Engineer: The target is a 4'-phosphopantetheinyl transferase family protein from Ruminococcus sp.: MKDELILYLLRTAEDNIPPGLADCIWMLSKERRRRAERFRHEKDRISSLMTALLARCIISDELGVPAPEILFGRGRYGKPFVKGAEDFHFSVSHTGRTSVFISDGMPIGVDAEEADRDVSDFEGMAERSFSEAELAALEESSDKRQEFLRIWTHKEALVKMKGTGLNVLLKNEDSKSASENIF

The starting minibinder has 65 residues: STIVLVFVVPAPADRPPARLDPPVDDDDLNDDGFVLYRVRIRIKDGKVTATGKDDEGNELPIEVR

Backbone model:
């Protein structure tokens, strides 16, 4: 018997919400739609909106619930879940023009980063977030930026799978704004 | 260039996280300016395989790391 997961990867053009997806904005809540309209010219906000639309469409198809009727809640540390679907777990991430969705019957986490991402203070982030073993691996690496991204992406996915508050604190100080833009 | 994409699932043993490296490529966008890939991930005996395809059957070349 095989374990099988379906991951969805949406890639868009850099500059706008695709016209076919723009017609689906009405599926978001009224509060969500108003926030999205204020920020439609910023790439990070557009990517977050695309991720929210992707999630609603996929969850609608997988659960057989009309997309506008899906009700989301948030765990104690901000992880989104579908109300009334206790055996349905999902995780989302976005980076640049790419949005990712994965789901399973068990808790699951995903994180995506651009491989050439330039993180100007990754040593400081590592000092705040990495274990001694992880810091040693970073110090001994011949390509420290790539090793940082490897460790960071894994830690983010793990925290999302567990649904802990550490991910919110480690992600950035303005994680409330990011969480609000996802759903 | 590529996306570093890691997902984590609970495991009875310390199963390593699976890393996928899909390419970043705008040539596959449809007339509406997007592409959606479905990536089927199979986990068997601690091994991870992944096959990605869009709605037209075009493959997304994915390296499992």
């Amino acid at each position: 018997m095989k374990d099988e997961l379906i991951l969805y990867l949406l890639r868009t053009a850099e500059d706008n919400i695709p016209p076919g997806l723009a017609d689906c904005i009405w599926m978001l809540s009224k509060e969500r739609r108003r926030r999205a309209e204020r920020f439609r010219h910023e790439k990070d906000r557009i990517s977050s909106l695309m991720t929210a639309l992707l999630a609603r469409c996929i969850i609608s198809d997988e659960l057989g619930v009309p997309a506008p009727e899906i009700l989301f809640g948030r765990g104690r540390y901000g992880k989104p879940f579908v109300k009334g679907a206790e055996d349905f777990h999902f995780s989302v991430s976005h980076t640049g023009r790419t949005s990712v969705f994965i789901s399973d019957g068990m808790p699951i986490g995903v994180d995506a980063e651009e491989a050439d991402r330039d993180v100007s203070d990754f040593e400081g982030m590592a000092e705040r977030s990495f274990s001694e073993a992880e810091l040693a691996a970073l110090e001994e690496s011949s390509d420290k930026r790539q090793e940082f991204l490897r460790i960071w992406t894994h830690k983010e996915a793990l925290v999302k799978m567990k649904g802990t508050g550490l991910n919110v604190l480690l992600k950035n100080e303005d994680s409330k704004s990011a969480s609000e833009n996802i759903f | 260039s590529t996306i570093v994409l890691v997902f984590v699932v609970p495991a009875p043993a310390d199963r390593p996280p699976a890393r996928l490296d899909p390419p970043v490529d705008d040539d596959d966008l449809n007339d509406d300016g997007f592409v959606l890939y479905r990536v089927r991930i199979r986990i068997k005996d601690g091994k991870v395989t992944a096959t990605g395809k869009d709605d037209e059957g075009n493959e997304l070349p994915i390296e499992v790391r």

Where do they meet?

Analyst: The binder's first strand pairs with the target backbone from Gly109 to Ala115, beside a target helix carrying Thr153, His154, Ala157, Leu158 and Met161. Its fourth strand runs along target residues Asp3 to Arg11. Every structure and binding outcome here is computed rather than measured.

Engineer: Each step mutates the parent sequence, the best binder so far. What happens with phenylalanine 34 to lysine and leucine 36 to asparagine?

Analyst: Binder Phe34 rests on target Leu10, Thr12 and Pro18, and binder Leu36 on target Tyr8 and Leu10. Predicted binding is greatly reduced. No reliable bound arrangement emerges, plausibly because two polar side chains suit this largely hydrophobic patch poorly.

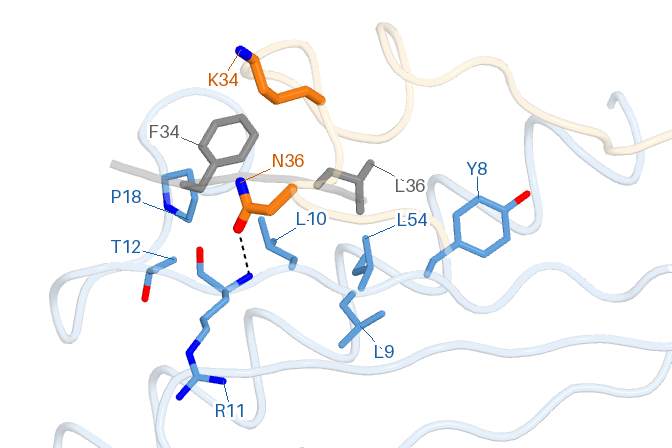
Phenylalanine 34 to lysine and leucine 36 to asparagine, with old side chains gray, new ones orange, and target residues including Tyr8, Leu10 and Pro18 blue. Dashes in these pictures mark polar contacts in a single prediction; the text follows the consensus of the predictions, so the two can differ.

Engineer: What about aspartate 32 to glutamate with leucine 36 to methionine?

Analyst: Binder Asp32 grazes target Pro18 and Pro19, while binder Leu36 covers target Tyr8 and Leu10. Predicted binding is essentially unchanged, so the parent sequence stays. Methionine keeps leucine's partners and adds target Leu54, apparently an adequate hydrophobic substitute, while glutamate remains peripheral.

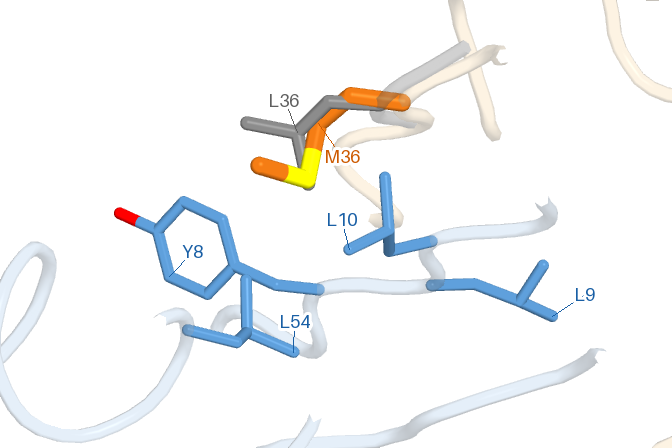
Leucine 36 to methionine beside target Tyr8, Leu10 and Leu54.

Engineer: And valine 8 to methionine with arginine 19 to tryptophan?

Analyst: Binder Val8 sits against target Ala157, Leu158 and Met161, and binder Arg19 brushes target Arg150. This pair sharply reduces predicted binding. Methionine trades target Met161 for His154, tryptophan finds no lasting partner, and the binder shifts. The longer side chain may fit the helix badly, though either mutation could be responsible.

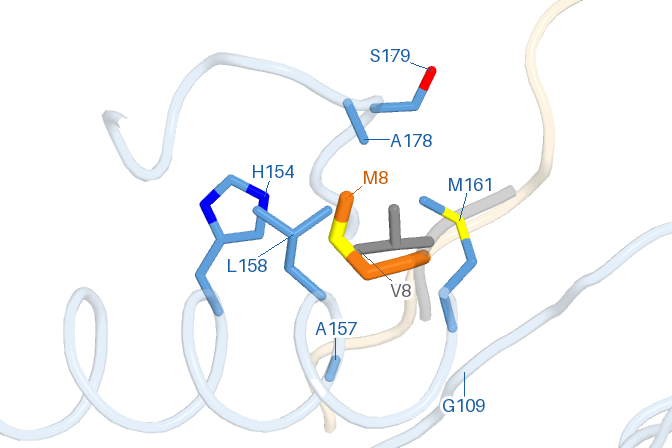
Valine 8 to methionine near target His154, Ala157, Leu158 and Met161.

Engineer: How do valine 35 to tyrosine and arginine 38 to tryptophan fare?

Analyst: In the binder's fourth strand, Val35 makes a backbone hydrogen bond with target Arg11, and Arg38 lies on target Tyr8. Predicted binding is much reduced. The bond survives, but tryptophan meets target Ile6 instead and the binder moves, suggesting that the added bulk is hard to accommodate.

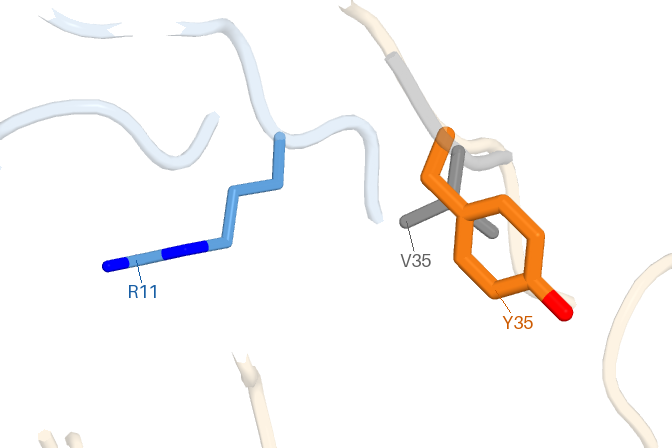
Valine 35 to tyrosine beside target Arg11.

Engineer: What of phenylalanine 7 to isoleucine and aspartate 32 to phenylalanine?

Analyst: Binder Phe7 contacts target Leu5, Ile102 and Val110, whereas binder Asp32 only skims the surface. The result is greatly reduced predicted binding. Isoleucine leaves target Leu5 and reaches Ile108 and Phe183, and the new phenylalanine meets target Gly20 and Cys24. The binder shifts, so contacts lost elsewhere may outweigh these gains.

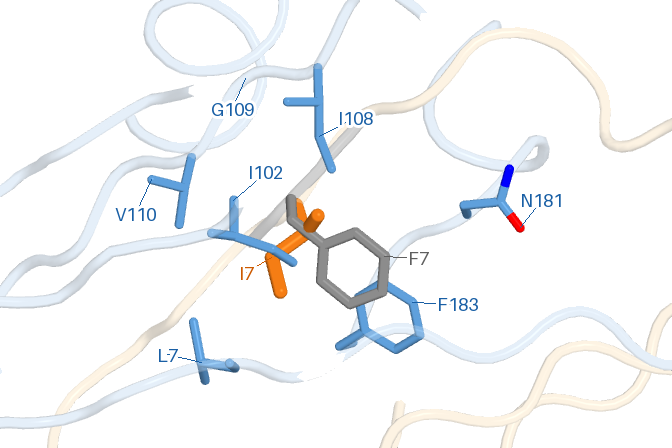
Phenylalanine 7 to isoleucine among target Ile102, Ile108, Val110 and Phe183.

Engineer: Suppose we change phenylalanine 34 to valine and tyrosine 37 to histidine.

Analyst: Binder Phe34 spans target Leu10, Thr12 and Pro18, and binder Tyr37 leans on target Leu9. Predicted binding is reduced. Valine retains only target Pro18, and histidine keeps just the backbone bond to target Leu9. Both smaller residues probably cover less hydrophobic surface.

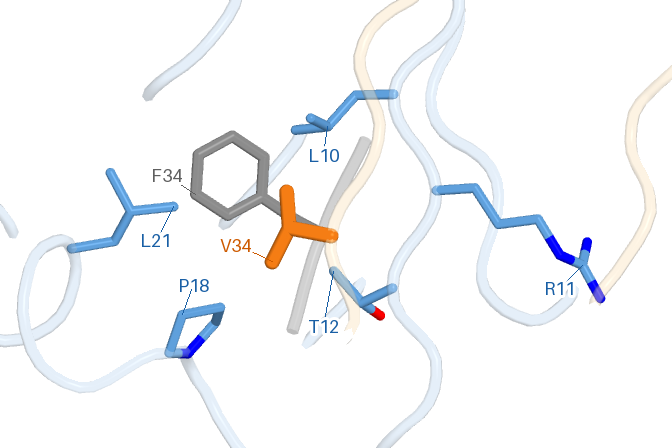
Phenylalanine 34 to valine near target Leu10, Thr12 and Pro18.

Engineer: What follows from valine 9 to threonine and leucine 29 to isoleucine?

Analyst: Binder Val9 touches target Ile108, and Leu29, in a binder loop, touches target Thr12 and Ala13. Predicted binding is improved, and both mutations enter the parent sequence. Threonine keeps target Ile108 and isoleucine keeps only target Ala13, which explains little. The benefit may be indirect, such as a new salt bridge between binder Asp26 and target Arg11.

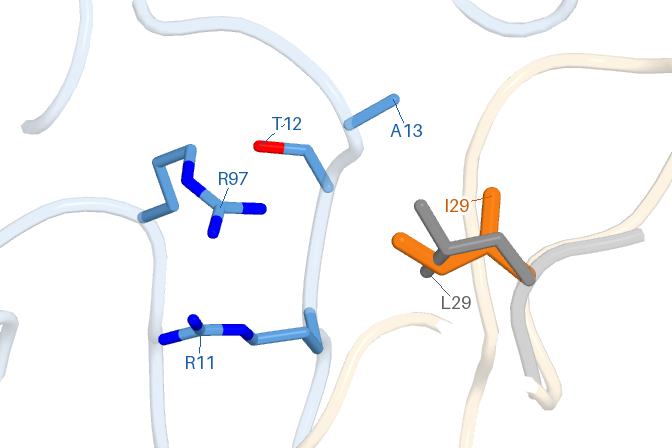
Leucine 29 to isoleucine beside target Arg11, Thr12 and Ala13.

Engineer: And arginine 40 to histidine with arginine 42 to tyrosine?

Analyst: Both binder arginines form salt bridges with target Glu4. Replacing them strongly reduces predicted binding. Histidine still hydrogen bonds to that glutamate, but tyrosine makes no stable contact and the binder shifts. Lost charge pairing is the likely cause.

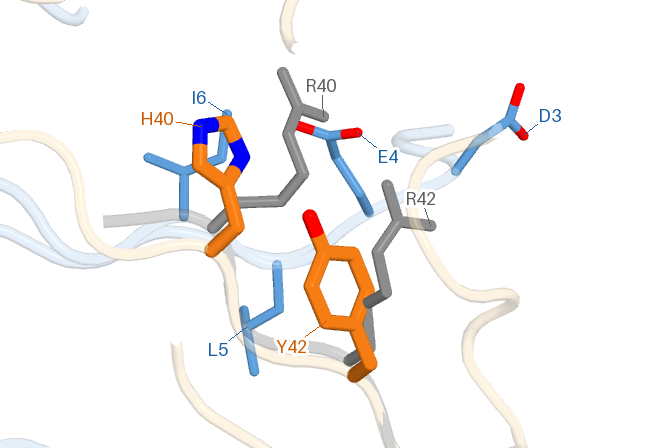
Arginine 40 to histidine and arginine 42 to tyrosine near target Glu4 and Ile6.

Engineer: How about proline 10 to valine and alanine 13 to proline?

Analyst: Binder Pro10 lies against target Met106, Pro107 and Met161, while binder Ala13 has no regular partner. This step improves predicted binding, and both mutations carry forward. Valine contacts target Ile108, and the new proline stays clear of the target. The first strand slides by one residue, so binder Phe7 now faces the target helix. Valine suits strands better than proline, which may help, but neither mutation is tested alone.

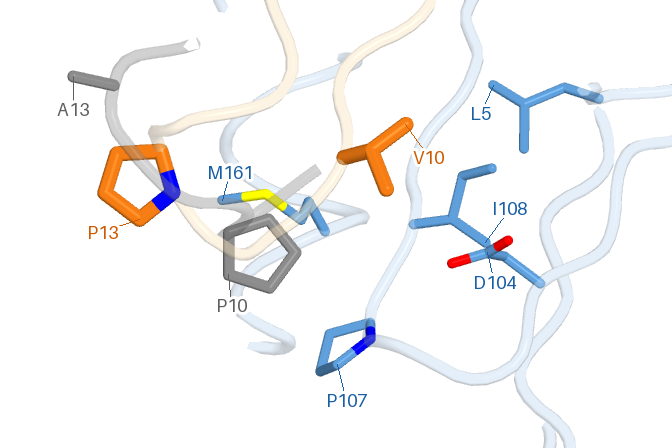
Proline 10 to valine and alanine 13 to proline near target Pro107, Ile108 and Met161, with the old binder overlaid on the new pose.

Engineer: What do valine 6 to tyrosine and leucine 36 to alanine do?

Analyst: Binder Val6 now only grazes the target around Val110, and binder Leu36 still covers target Tyr8 and Leu10. Predicted binding is heavily reduced. Tyrosine reaches target Arg150, Thr153 and His154 as the strand slips back to its earlier pairing, while alanine scarcely reaches the target. Either effect could account for the loss.

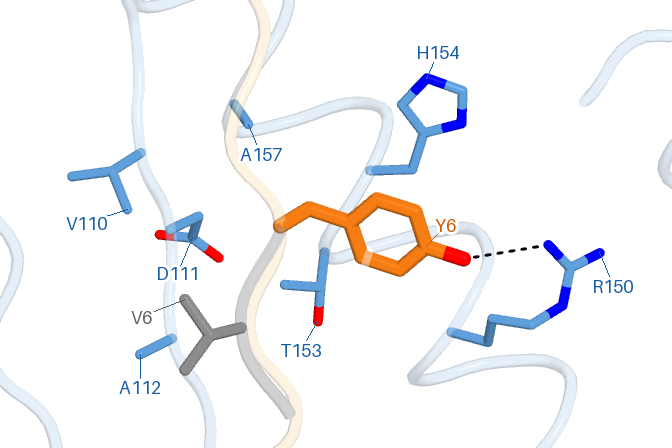
Valine 6 to tyrosine near target Asp111, Arg150, Thr153 and His154.

Engineer: And valine 4 to phenylalanine with leucine 5 to glutamate?

Analyst: Binder Val4 makes only glancing contacts, and binder Leu5 rests on target Ala115 and Leu149. Here predicted binding is reduced. Phenylalanine settles against target Thr95, Thr98 and Glu114, but glutamate loses target Leu149. A charge in that hydrophobic spot may cost more than the ring gains.

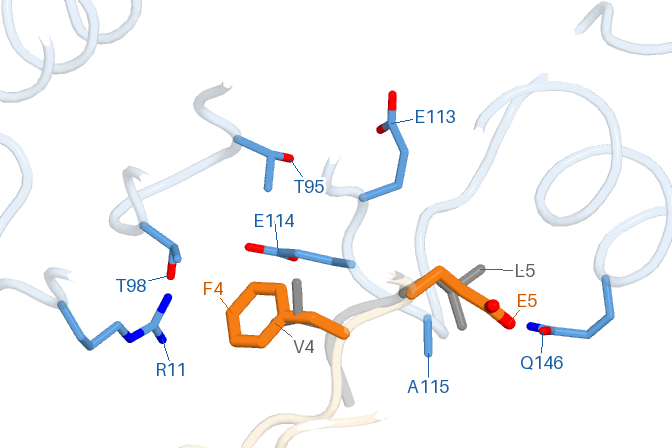
Valine 4 to phenylalanine and leucine 5 to glutamate near target Thr95, Thr98, Glu114 and Ala115.

Engineer: What about phenylalanine 7 to leucine and arginine 40 to lysine?

Analyst: Binder Phe7 contacts target Thr153, His154 and Ala157 and pairs with the backbone of target Asp111, while binder Arg40 bridges to target Glu4. The mutations reduce predicted binding. Leucine merely brushes target Gly109, and lysine lies on target Ile6 without the salt bridge. Keeping hydrophobicity and charge is apparently insufficient when the shapes change.

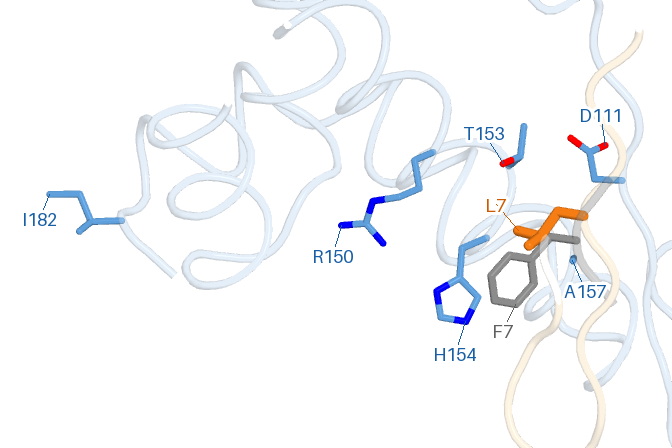
Phenylalanine 7 to leucine with target Asp111, Thr153, His154 and Ala157.

Engineer: How do alanine 11 to isoleucine and proline 12 to alanine fare?

Analyst: Binder Ala11 makes a backbone bond with target Pro107, and binder Pro12 touches target Met106. Predicted binding is improved, so both mutations join the parent sequence. The strand slides two more residues. Isoleucine pairs with target Gly109 and nestles against target Ala157, Leu158 and Met161, while alanine makes little contact. Filling that hydrophobic patch probably helps, although removing proline may also free the strand.

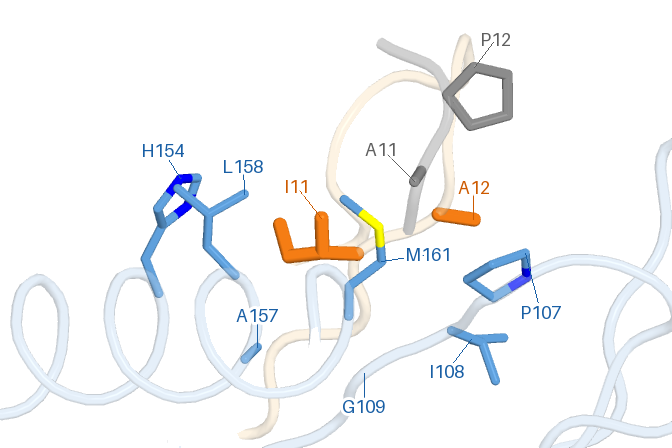
Alanine 11 to isoleucine and proline 12 to alanine near target Gly109, Leu158 and Met161, with the old binder overlaid on the new pose.

Engineer: What of arginine 19 to asparagine and leucine 36 to histidine?

Analyst: Binder Arg19 now hydrogen bonds to target His154, and binder Leu36 remains on target Tyr8 and Leu10. Predicted binding is about the same, and the parent sequence is kept. Asparagine loses the bond, and histidine holds only target Tyr8, so neither lost contact seems essential.

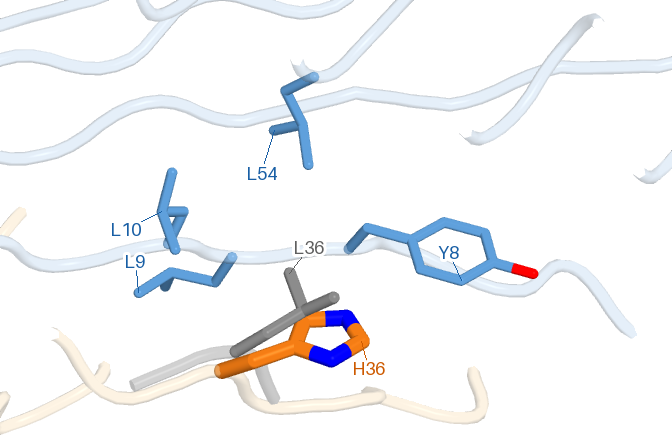
Leucine 36 to histidine beside target Tyr8 and Leu10.

Engineer: And valine 10 to tyrosine with isoleucine 43 to methionine?

Analyst: Binder Val10 sits among target Ile102, Ile108 and Val110, and binder Ile43 pairs with the backbone of target Asp3. Predicted binding comes out reduced. Methionine keeps that bond and adds target Leu5, but tyrosine leaves the hydrophobic cluster and the binder shifts. The ring is probably too large for that site.

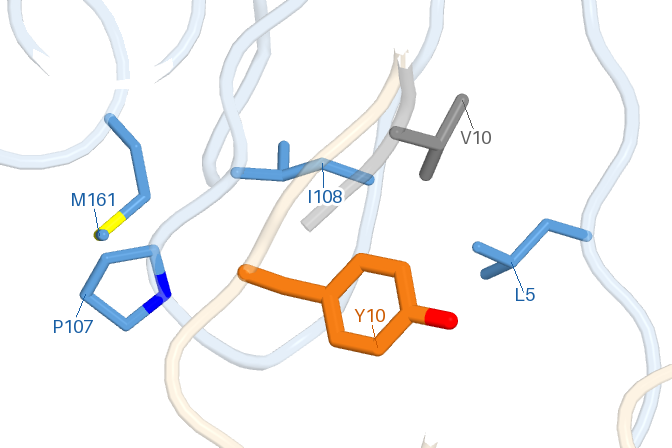
Valine 10 to tyrosine near target Pro107, Ile108 and Met161, with the old binder overlaid on the new pose.

Engineer: Which design is best overall?

Analyst: It combines valine 9 to threonine, proline 10 to valine, alanine 11 to isoleucine, proline 12 to alanine, alanine 13 to proline and leucine 29 to isoleucine. Predicted binding is greatly improved over the start, and the interface is modelled with confidence.

Its sequence is: STIVLVFVTVIAPDRPPARLDPPVDDDDINDDGFVLYRVRIRIKDGKVTATGKDDEGNELPIEVR

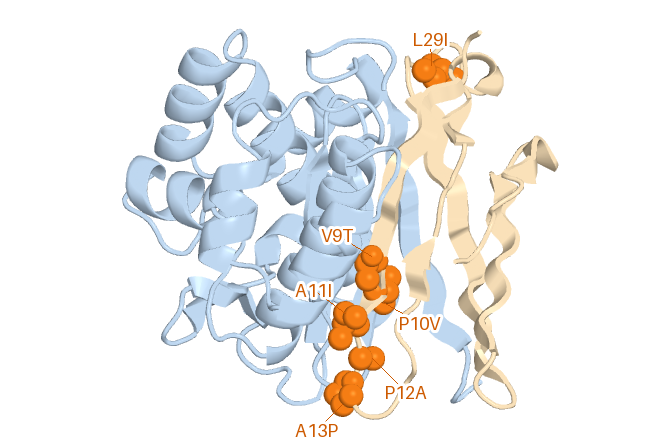
The final complex, with the target pale blue, the binder pale orange and side chains that differ from the start as orange spheres.

Engineer: What does this target want from a binder?

Analyst: The predictions favor two strands paired with the target backbone, though mutations made in pairs leave individual roles uncertain. On the first strand, they favor aromatic Phe7 near target Leu149 and Arg150, compact Thr9 against the helix, and branched hydrophobics at Val10 and Ile11, facing target Ile108 and Leu158 respectively.

On the binder's fourth strand, they favor aromatic Phe34 and Tyr37 over target Leu10 and Leu9, and arginines at 40 and 42 near target Glu4. Binder position 36 accepts leucine, methionine or histidine, all of which reach target Tyr8.

They disfavor designs with smaller or charged residues at binder position 34, alanine or asparagine at 36, glutamate at 5, or large rings at 6, 10, 35 and 38. Extra contacts at one position are no assurance of better predicted binding when the rest of the interface moves.